# Mutating a nanobody against Salmonella StbC

A phenylalanine sits in a loop of StbC, a fimbrial outer membrane usher protein from Salmonella enterica, with a proline beside it and a glutamate and a tyrosine close by. This was the patch where a 121-residue nanobody was modelled to bind. All structures and binding outcomes here are computer predictions rather than measurements.

The target sequence, possibly a single domain of StbC: MVPYAGAIARVNFATISGKAVLISVKMPDGGIPPMGADVFNGEGTNIGMVGQSGQIYARIAHPSGSLLVRWGTGANQRCRVAYQLDLHTKEPFLYLNKICEKE

The starting nanobody: QVQLQESGGGLVQAGGSLRLSCAASGRGFNILAMGWYRQAPGKERELVATIATAFLAYYADSVRGRFTIARDNAKNTVYLQMNSLNPEDTAVYYCNARAQSRSTGDLYEYWGQGTQVTVSS

Numbering is sequential along each chain and follows no antibody scheme. Each variant was made from the template, meaning the best design up to that point.

## Y58I

The nanobody's Y58, in CDR2, rested against target P92 and F93. Computationally, the variant carrying Y58I bound more favorably than the starting design, and it became the template.

Isoleucine kept both partners, suggesting that a compact hydrophobic side chain suited this loop. Elsewhere, binder F55 reached target I8, binder L56 reached target F13, and binder A33 traded target Y95 for F93, while binder L107 let go of target L96 and N97.

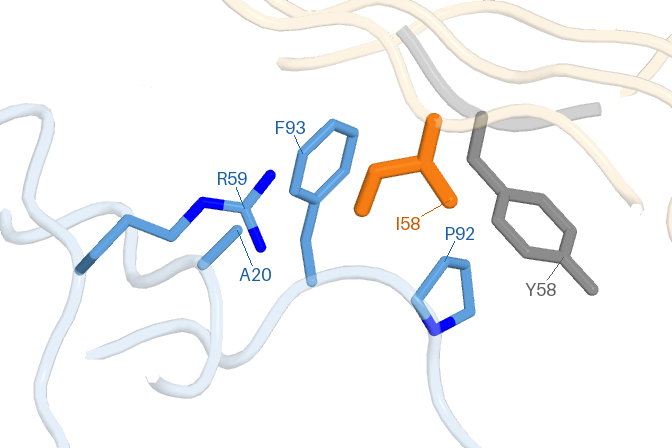
Y58I, with the old side chain in gray, the new one in orange, and target A20, R59, P92 and F93 in blue. The close-ups each come from a single predicted structure, whose polar contacts are dashed; the description keeps to bonds found in a majority of the models.

## R98Y

Let's talk about R98Y. In CDR3, R98 formed a salt bridge with target E91 and lay against target Y95. The mutation badly hurt predicted binding.

No reliable pose emerged. Tyrosine has no positive charge to pair with glutamate, so losing the salt bridge was a likely cause.

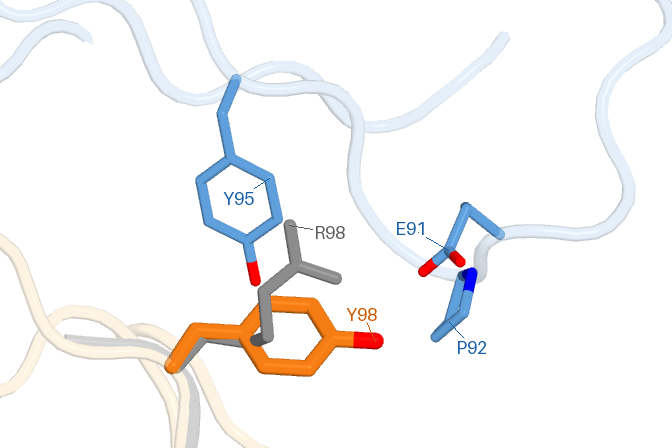
R98Y laid onto the template's pose, near target E91, P92 and Y95.

## L56V

L56V changed a CDR2 leucine nestled among target F13, A20, Y57 and F93. I'd call it a heavy loser for predicted binding.

The variant could not be placed with confidence. Valine is shorter and branches near the backbone, so it probably left this hydrophobic pocket underfilled.

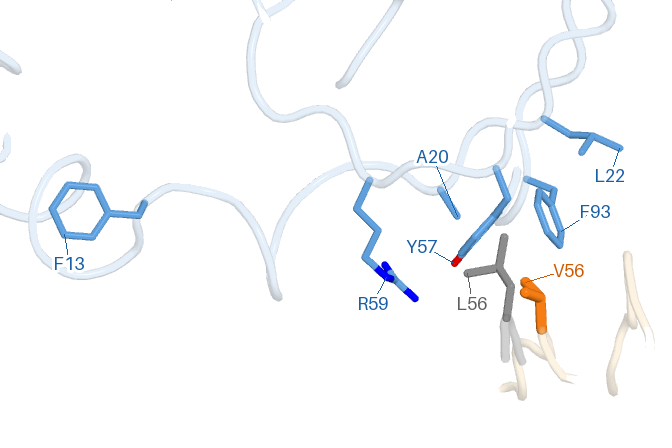
L56V among target F13, A20, L22, Y57 and F93.

## F55I

Next door in CDR2, F55 touched target I8, F13 and M49. Computationally, the binder carrying F55I bound far less favorably than the template.

Isoleucine lost those partners and met target Y4 instead. A small branched side chain seemingly could not cover the same surface as a flat ring.

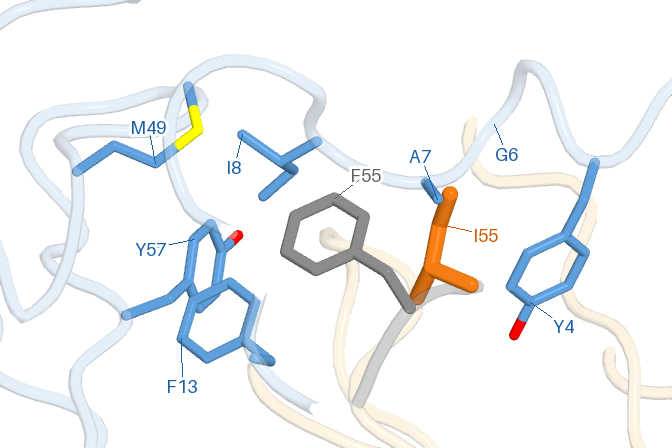
F55I with target Y4, I8, F13, M49 and Y57.

## L56R

Consider L56R, again at the CDR2 leucine surrounded by target F13, A20, Y57 and F93. It was predicted to hurt binding severely.

There was no dependable pose to inspect. Burying a charge among largely nonpolar residues is costly, and nearby target R59 may have added repulsion.

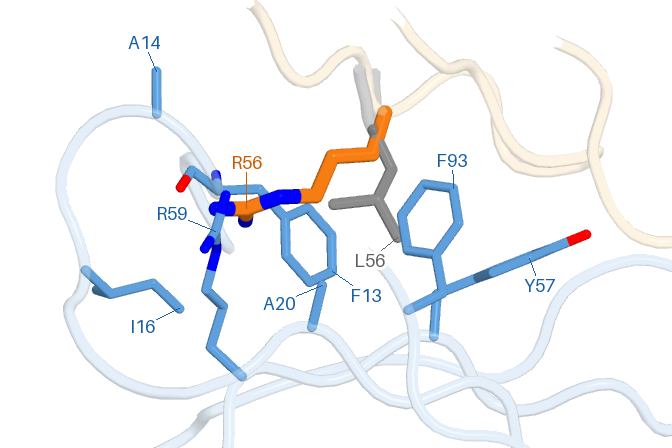
L56R laid onto the template's pose, among target F13, A20, Y57, R59 and F93.

## F55Y

F55Y added a hydroxyl to the CDR2 ring that contacted target I8, F13 and M49. I'd call this one a loser for modelled binding.

Tyrosine held on to I8 and F13 but lost M49. Keeping the ring may explain why it cost less than isoleucine, although the polar tip apparently fitted this greasy patch poorly.

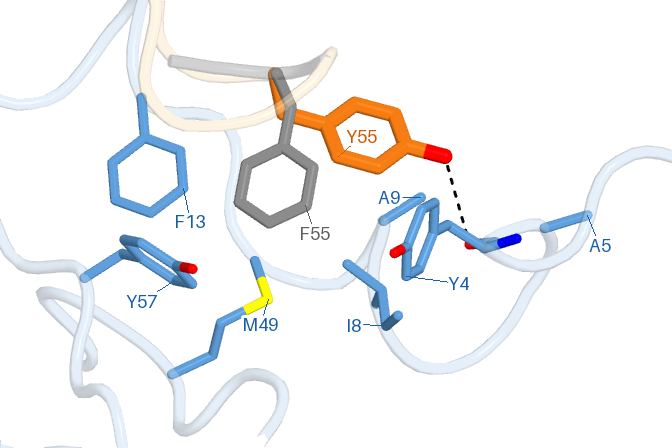
F55Y beside target Y4, I8, F13 and M49.

## I58K

The template's I58 leaned on target P92 and F93. In the calculations, the binder carrying I58K bound much less favorably than the template.

Its position on the target was uncertain. Proline and phenylalanine side chains offer no opposite charge, so lysine was plausibly a poor substitute for nonpolar packing.

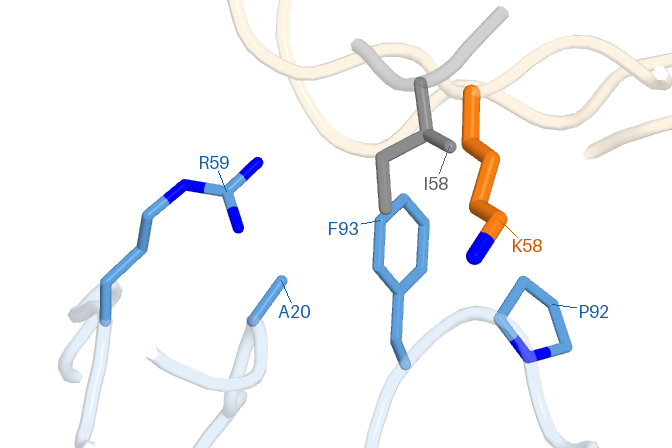
I58K near target A20, R59, P92 and F93.

## F55L

Let's turn to F55L, which replaced the CDR2 ring lying against target I8, F13 and M49. It hurt predicted binding.

Leucine only grazed F13. Taken with isoleucine and tyrosine, this suggested that the position needed both the breadth of a ring and a nonpolar edge.

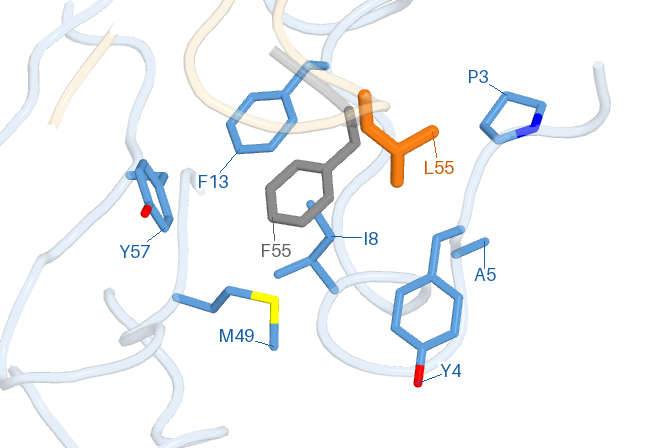
F55L with target Y4, I8, F13 and M49.

## R98V

R98V removed the CDR3 arginine that paired with target E91 and touched target Y95. I'd call it a big loser for computed binding.

Valine still touched Y95, but the salt bridge vanished and the pose shifted. Binder F55 lost target I8 and binder L56 lost target F13, while binder L32 picked up target Q55. Both replacements for R98 lacked its charge, which pointed to the salt bridge as an anchor.

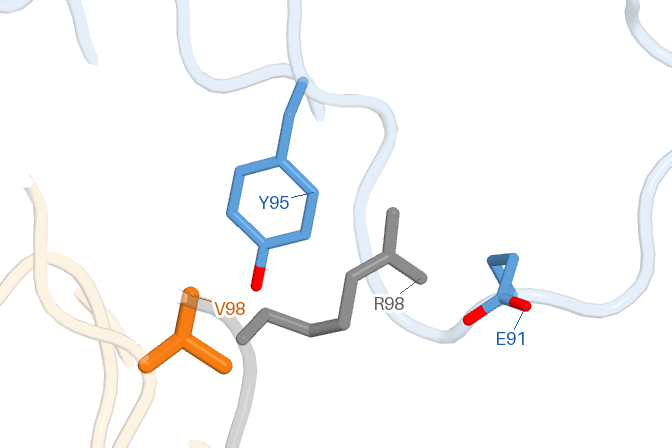
R98V facing target E91 and Y95.

## L107G

Further along CDR3, L107 also pressed against target Y95. Computationally, the binder carrying L107G bound far less favorably than the template.

No convincing complex resulted. Glycine removes the side chain and frees the backbone, so it may have both uncovered Y95 and loosened CDR3.

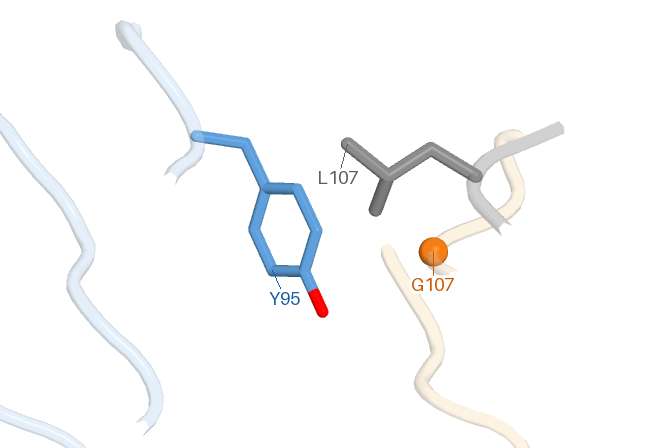
L107G next to target Y95.

## L56F

Let's talk about L56F, which put a ring in place of the CDR2 leucine contacting target F13, A20, Y57 and F93. It helped predicted binding, and the template now carried both Y58I and L56F.

Phenylalanine kept those partners and also reached target L22 and A58. The pocket apparently had room for more nonpolar bulk, consistent with the poor showing of short valine and charged arginine.

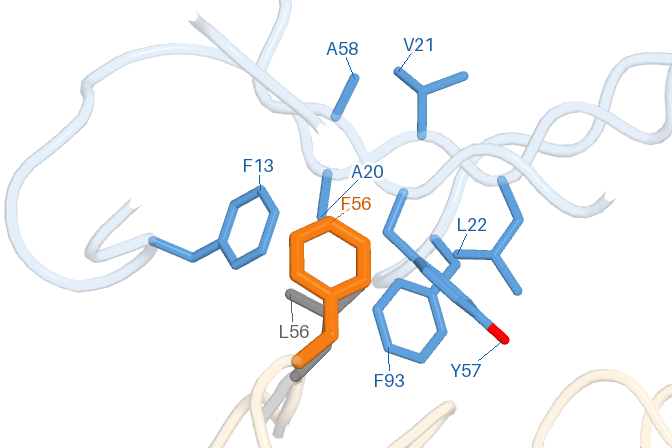
L56F among target F13, A20, L22, Y57, A58 and F93.

## L32F

L32F made the same exchange in CDR1, where L32 sat against target Y95. I'd call it a major loser for predicted binding.

The variant had no trustworthy pose. With binder R98 and L107 also gathered around Y95, there may have been too little space for a rigid ring.

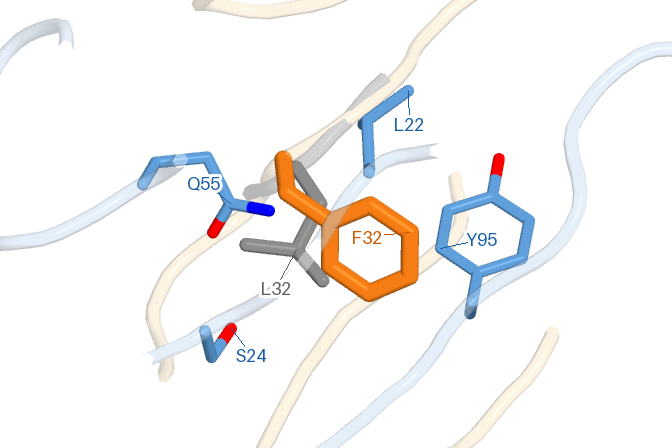
L32F laid onto the template's pose, near target L22, S24, Q55 and Y95.

## T53P

In CDR2, T53 touched target Y57. The binder carrying T53P was computed to bind much less favorably than the template.

Its placement remained unresolved. Proline restricts the backbone and removes an amide hydrogen, so it could have distorted the loop that presents binder F55 and F56.

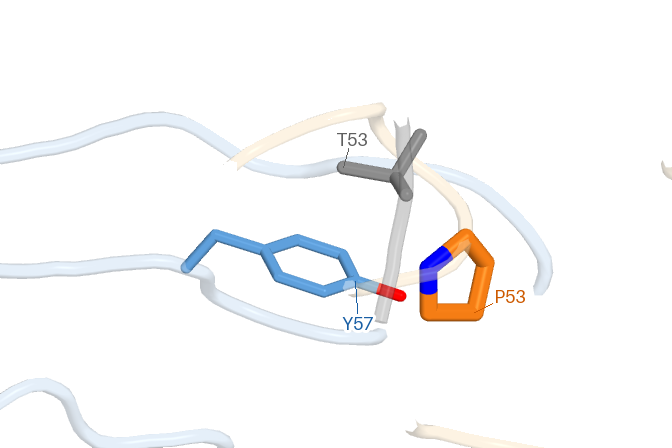
T53P beside target Y57.

## I58F

Now consider I58F, at the CDR2 isoleucine resting on target P92 and F93. It sharply hurt modelled binding.

The ring touched P92 but lost F93, and a hydrogen bond gained between binder Q100 and target N97 did not compensate. Shape seemed to matter here as well as hydrophobicity.

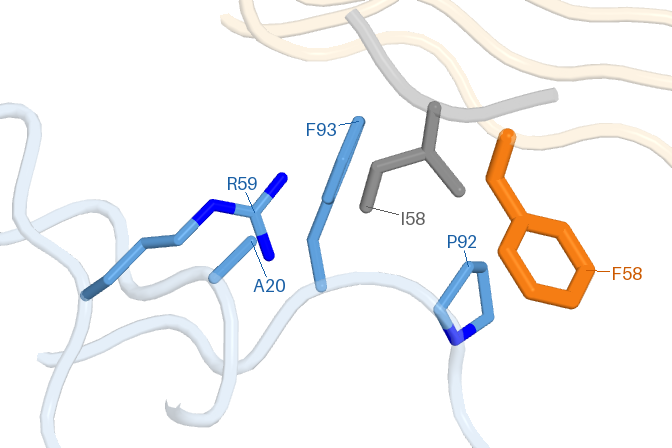
I58F with target A20, R59, P92 and F93.

## T50V

T50V swapped a hydroxyl for a methyl group on another CDR2 residue contacting target P92 and F93. I'd call it a loser for predicted binding.

Valine kept both contacts, binder A33 gained target Y95, and binder Q100 gained a hydrogen bond to target N97. These contacts did not explain the decline.

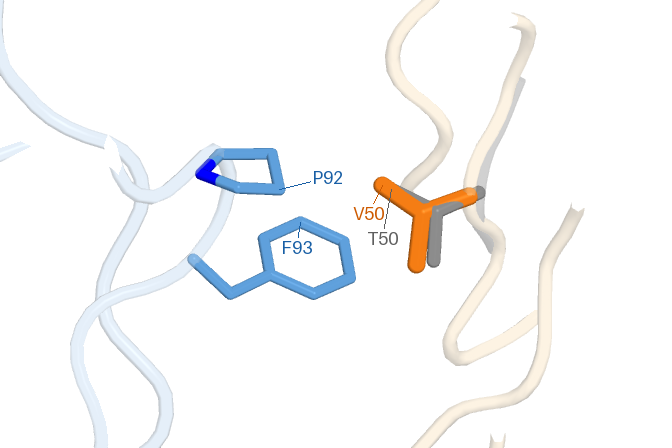
T50V against target P92 and F93.

## I58Y

I58Y restored the binder's original tyrosine where isoleucine touched target P92 and F93, this time with F56 present. Computationally, this variant bound far less favorably than the template.

Tyrosine reached only P92, although in the starting design it had also touched F93. Since phenylalanine behaved similarly, binder F56 may have left little room for another ring beside F93.

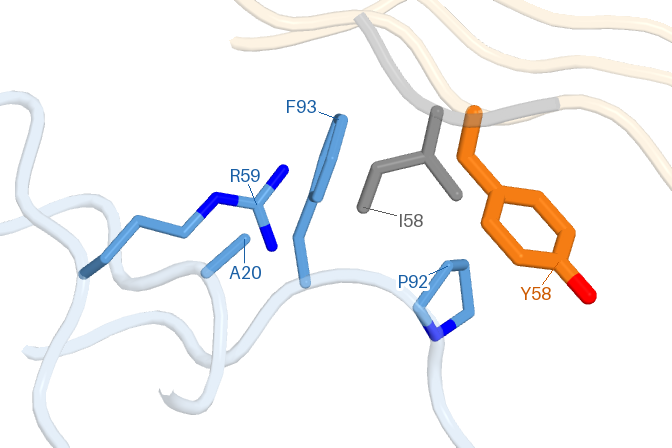
I58Y near target A20, R59, P92 and F93.

## A33G

Let's look at A33G, which removed the methyl group of a CDR1 alanine touching target F93. It greatly hurt predicted binding.

Glycine lost F93 and merely brushed target Y95, though binder Q100 gained a hydrogen bond to target N97. The methyl probably filled a small gap, and alanine may also have steadied the backbone.

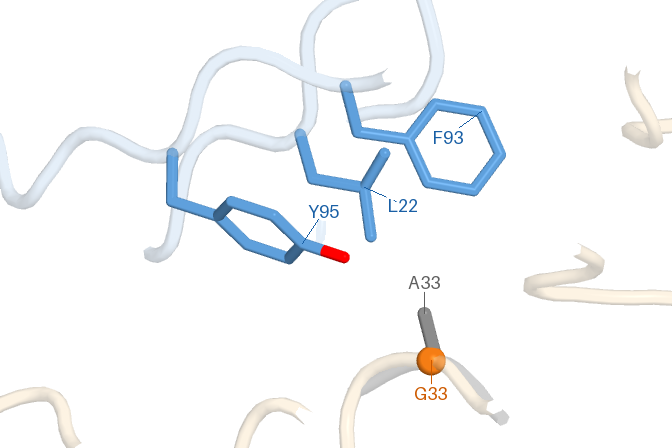
A33G with target L22, F93 and Y95.

## G105D

G105D altered a CDR3 glycine whose backbone hydrogen-bonded to target N97. I'd call it roughly neutral for predicted binding, and the template stayed unchanged.

Aspartate preserved the backbone bond and added a salt bridge to target K26. Such pairs often gain little when exposed, because water already stabilizes both charges, and that may have applied here.

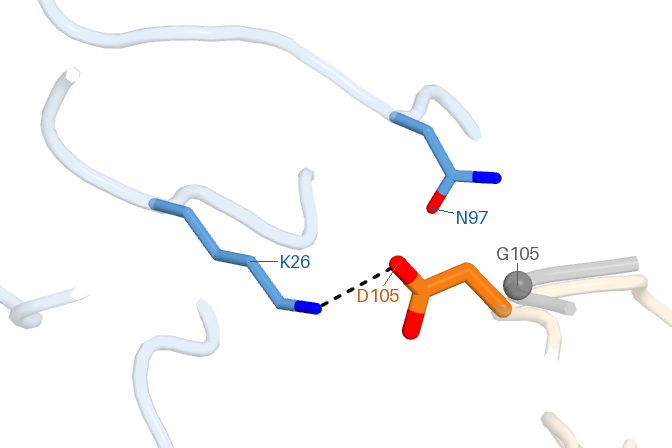
G105D beside target K26 and N97.

## G105V

G105V put a branched side chain on the same CDR3 glycine, the backbone partner of target N97. Computationally, this variant bound comparably to the template, and it was not carried forward.

Valine made only glancing contact with N97, without the hydrogen bond, suggesting that this bond contributed little.

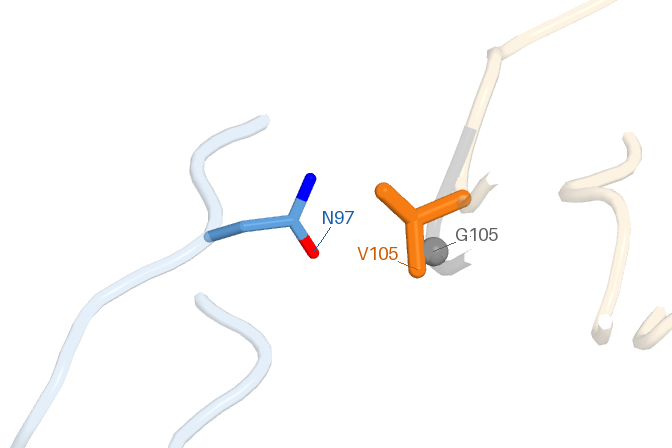
G105V next to target N97.

## The final design: Y58I and L56F

The best design combined Y58I and L56F, both in CDR2. It was predicted to bind far better than the starting nanobody, and its interface was modelled with confidence.

Its sequence: QVQLQESGGGLVQAGGSLRLSCAASGRGFNILAMGWYRQAPGKERELVATIATAFFAIYADSVRGRFTIARDNAKNTVYLQMNSLNPEDTAVYYCNARAQSRSTGDLYEYWGQGTQVTVSS

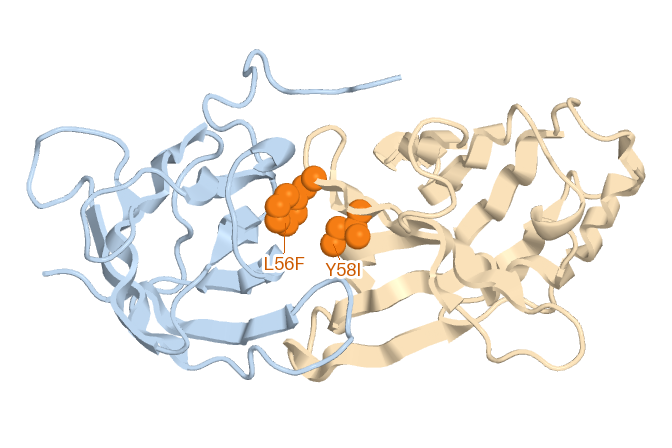
The final complex, with the target in pale blue, the binder in pale orange, and the side chains from Y58I and L56F as orange spheres.

## What StbC wants from a binder

The predictions favored closely fitted, mostly nonpolar packing around target F93. On the binder, that meant phenylalanine at 56 to fill the pocket, compact isoleucine at 58 against target P92 and F93, alanine over glycine at 33, and threonine over valine at 50. Position 55 did best with phenylalanine, which lay against target V2 and F13 in the final complex.

Beside that core, the predictions favored arginine at binder position 98 to pair with target E91, and leucines at 32 and 107 against target Y95. Binder position 105 was tolerant, taking aspartate or valine with little change.

The mutations to avoid, on these predictions, were positive charges at binder positions 56 and 58, rings at 32 and 58, proline at 53, loss of the charge at 98, and smaller side chains at 33, 55, 56 or 107. Extra bulk was favored only at 56, where the target appeared to have room for it.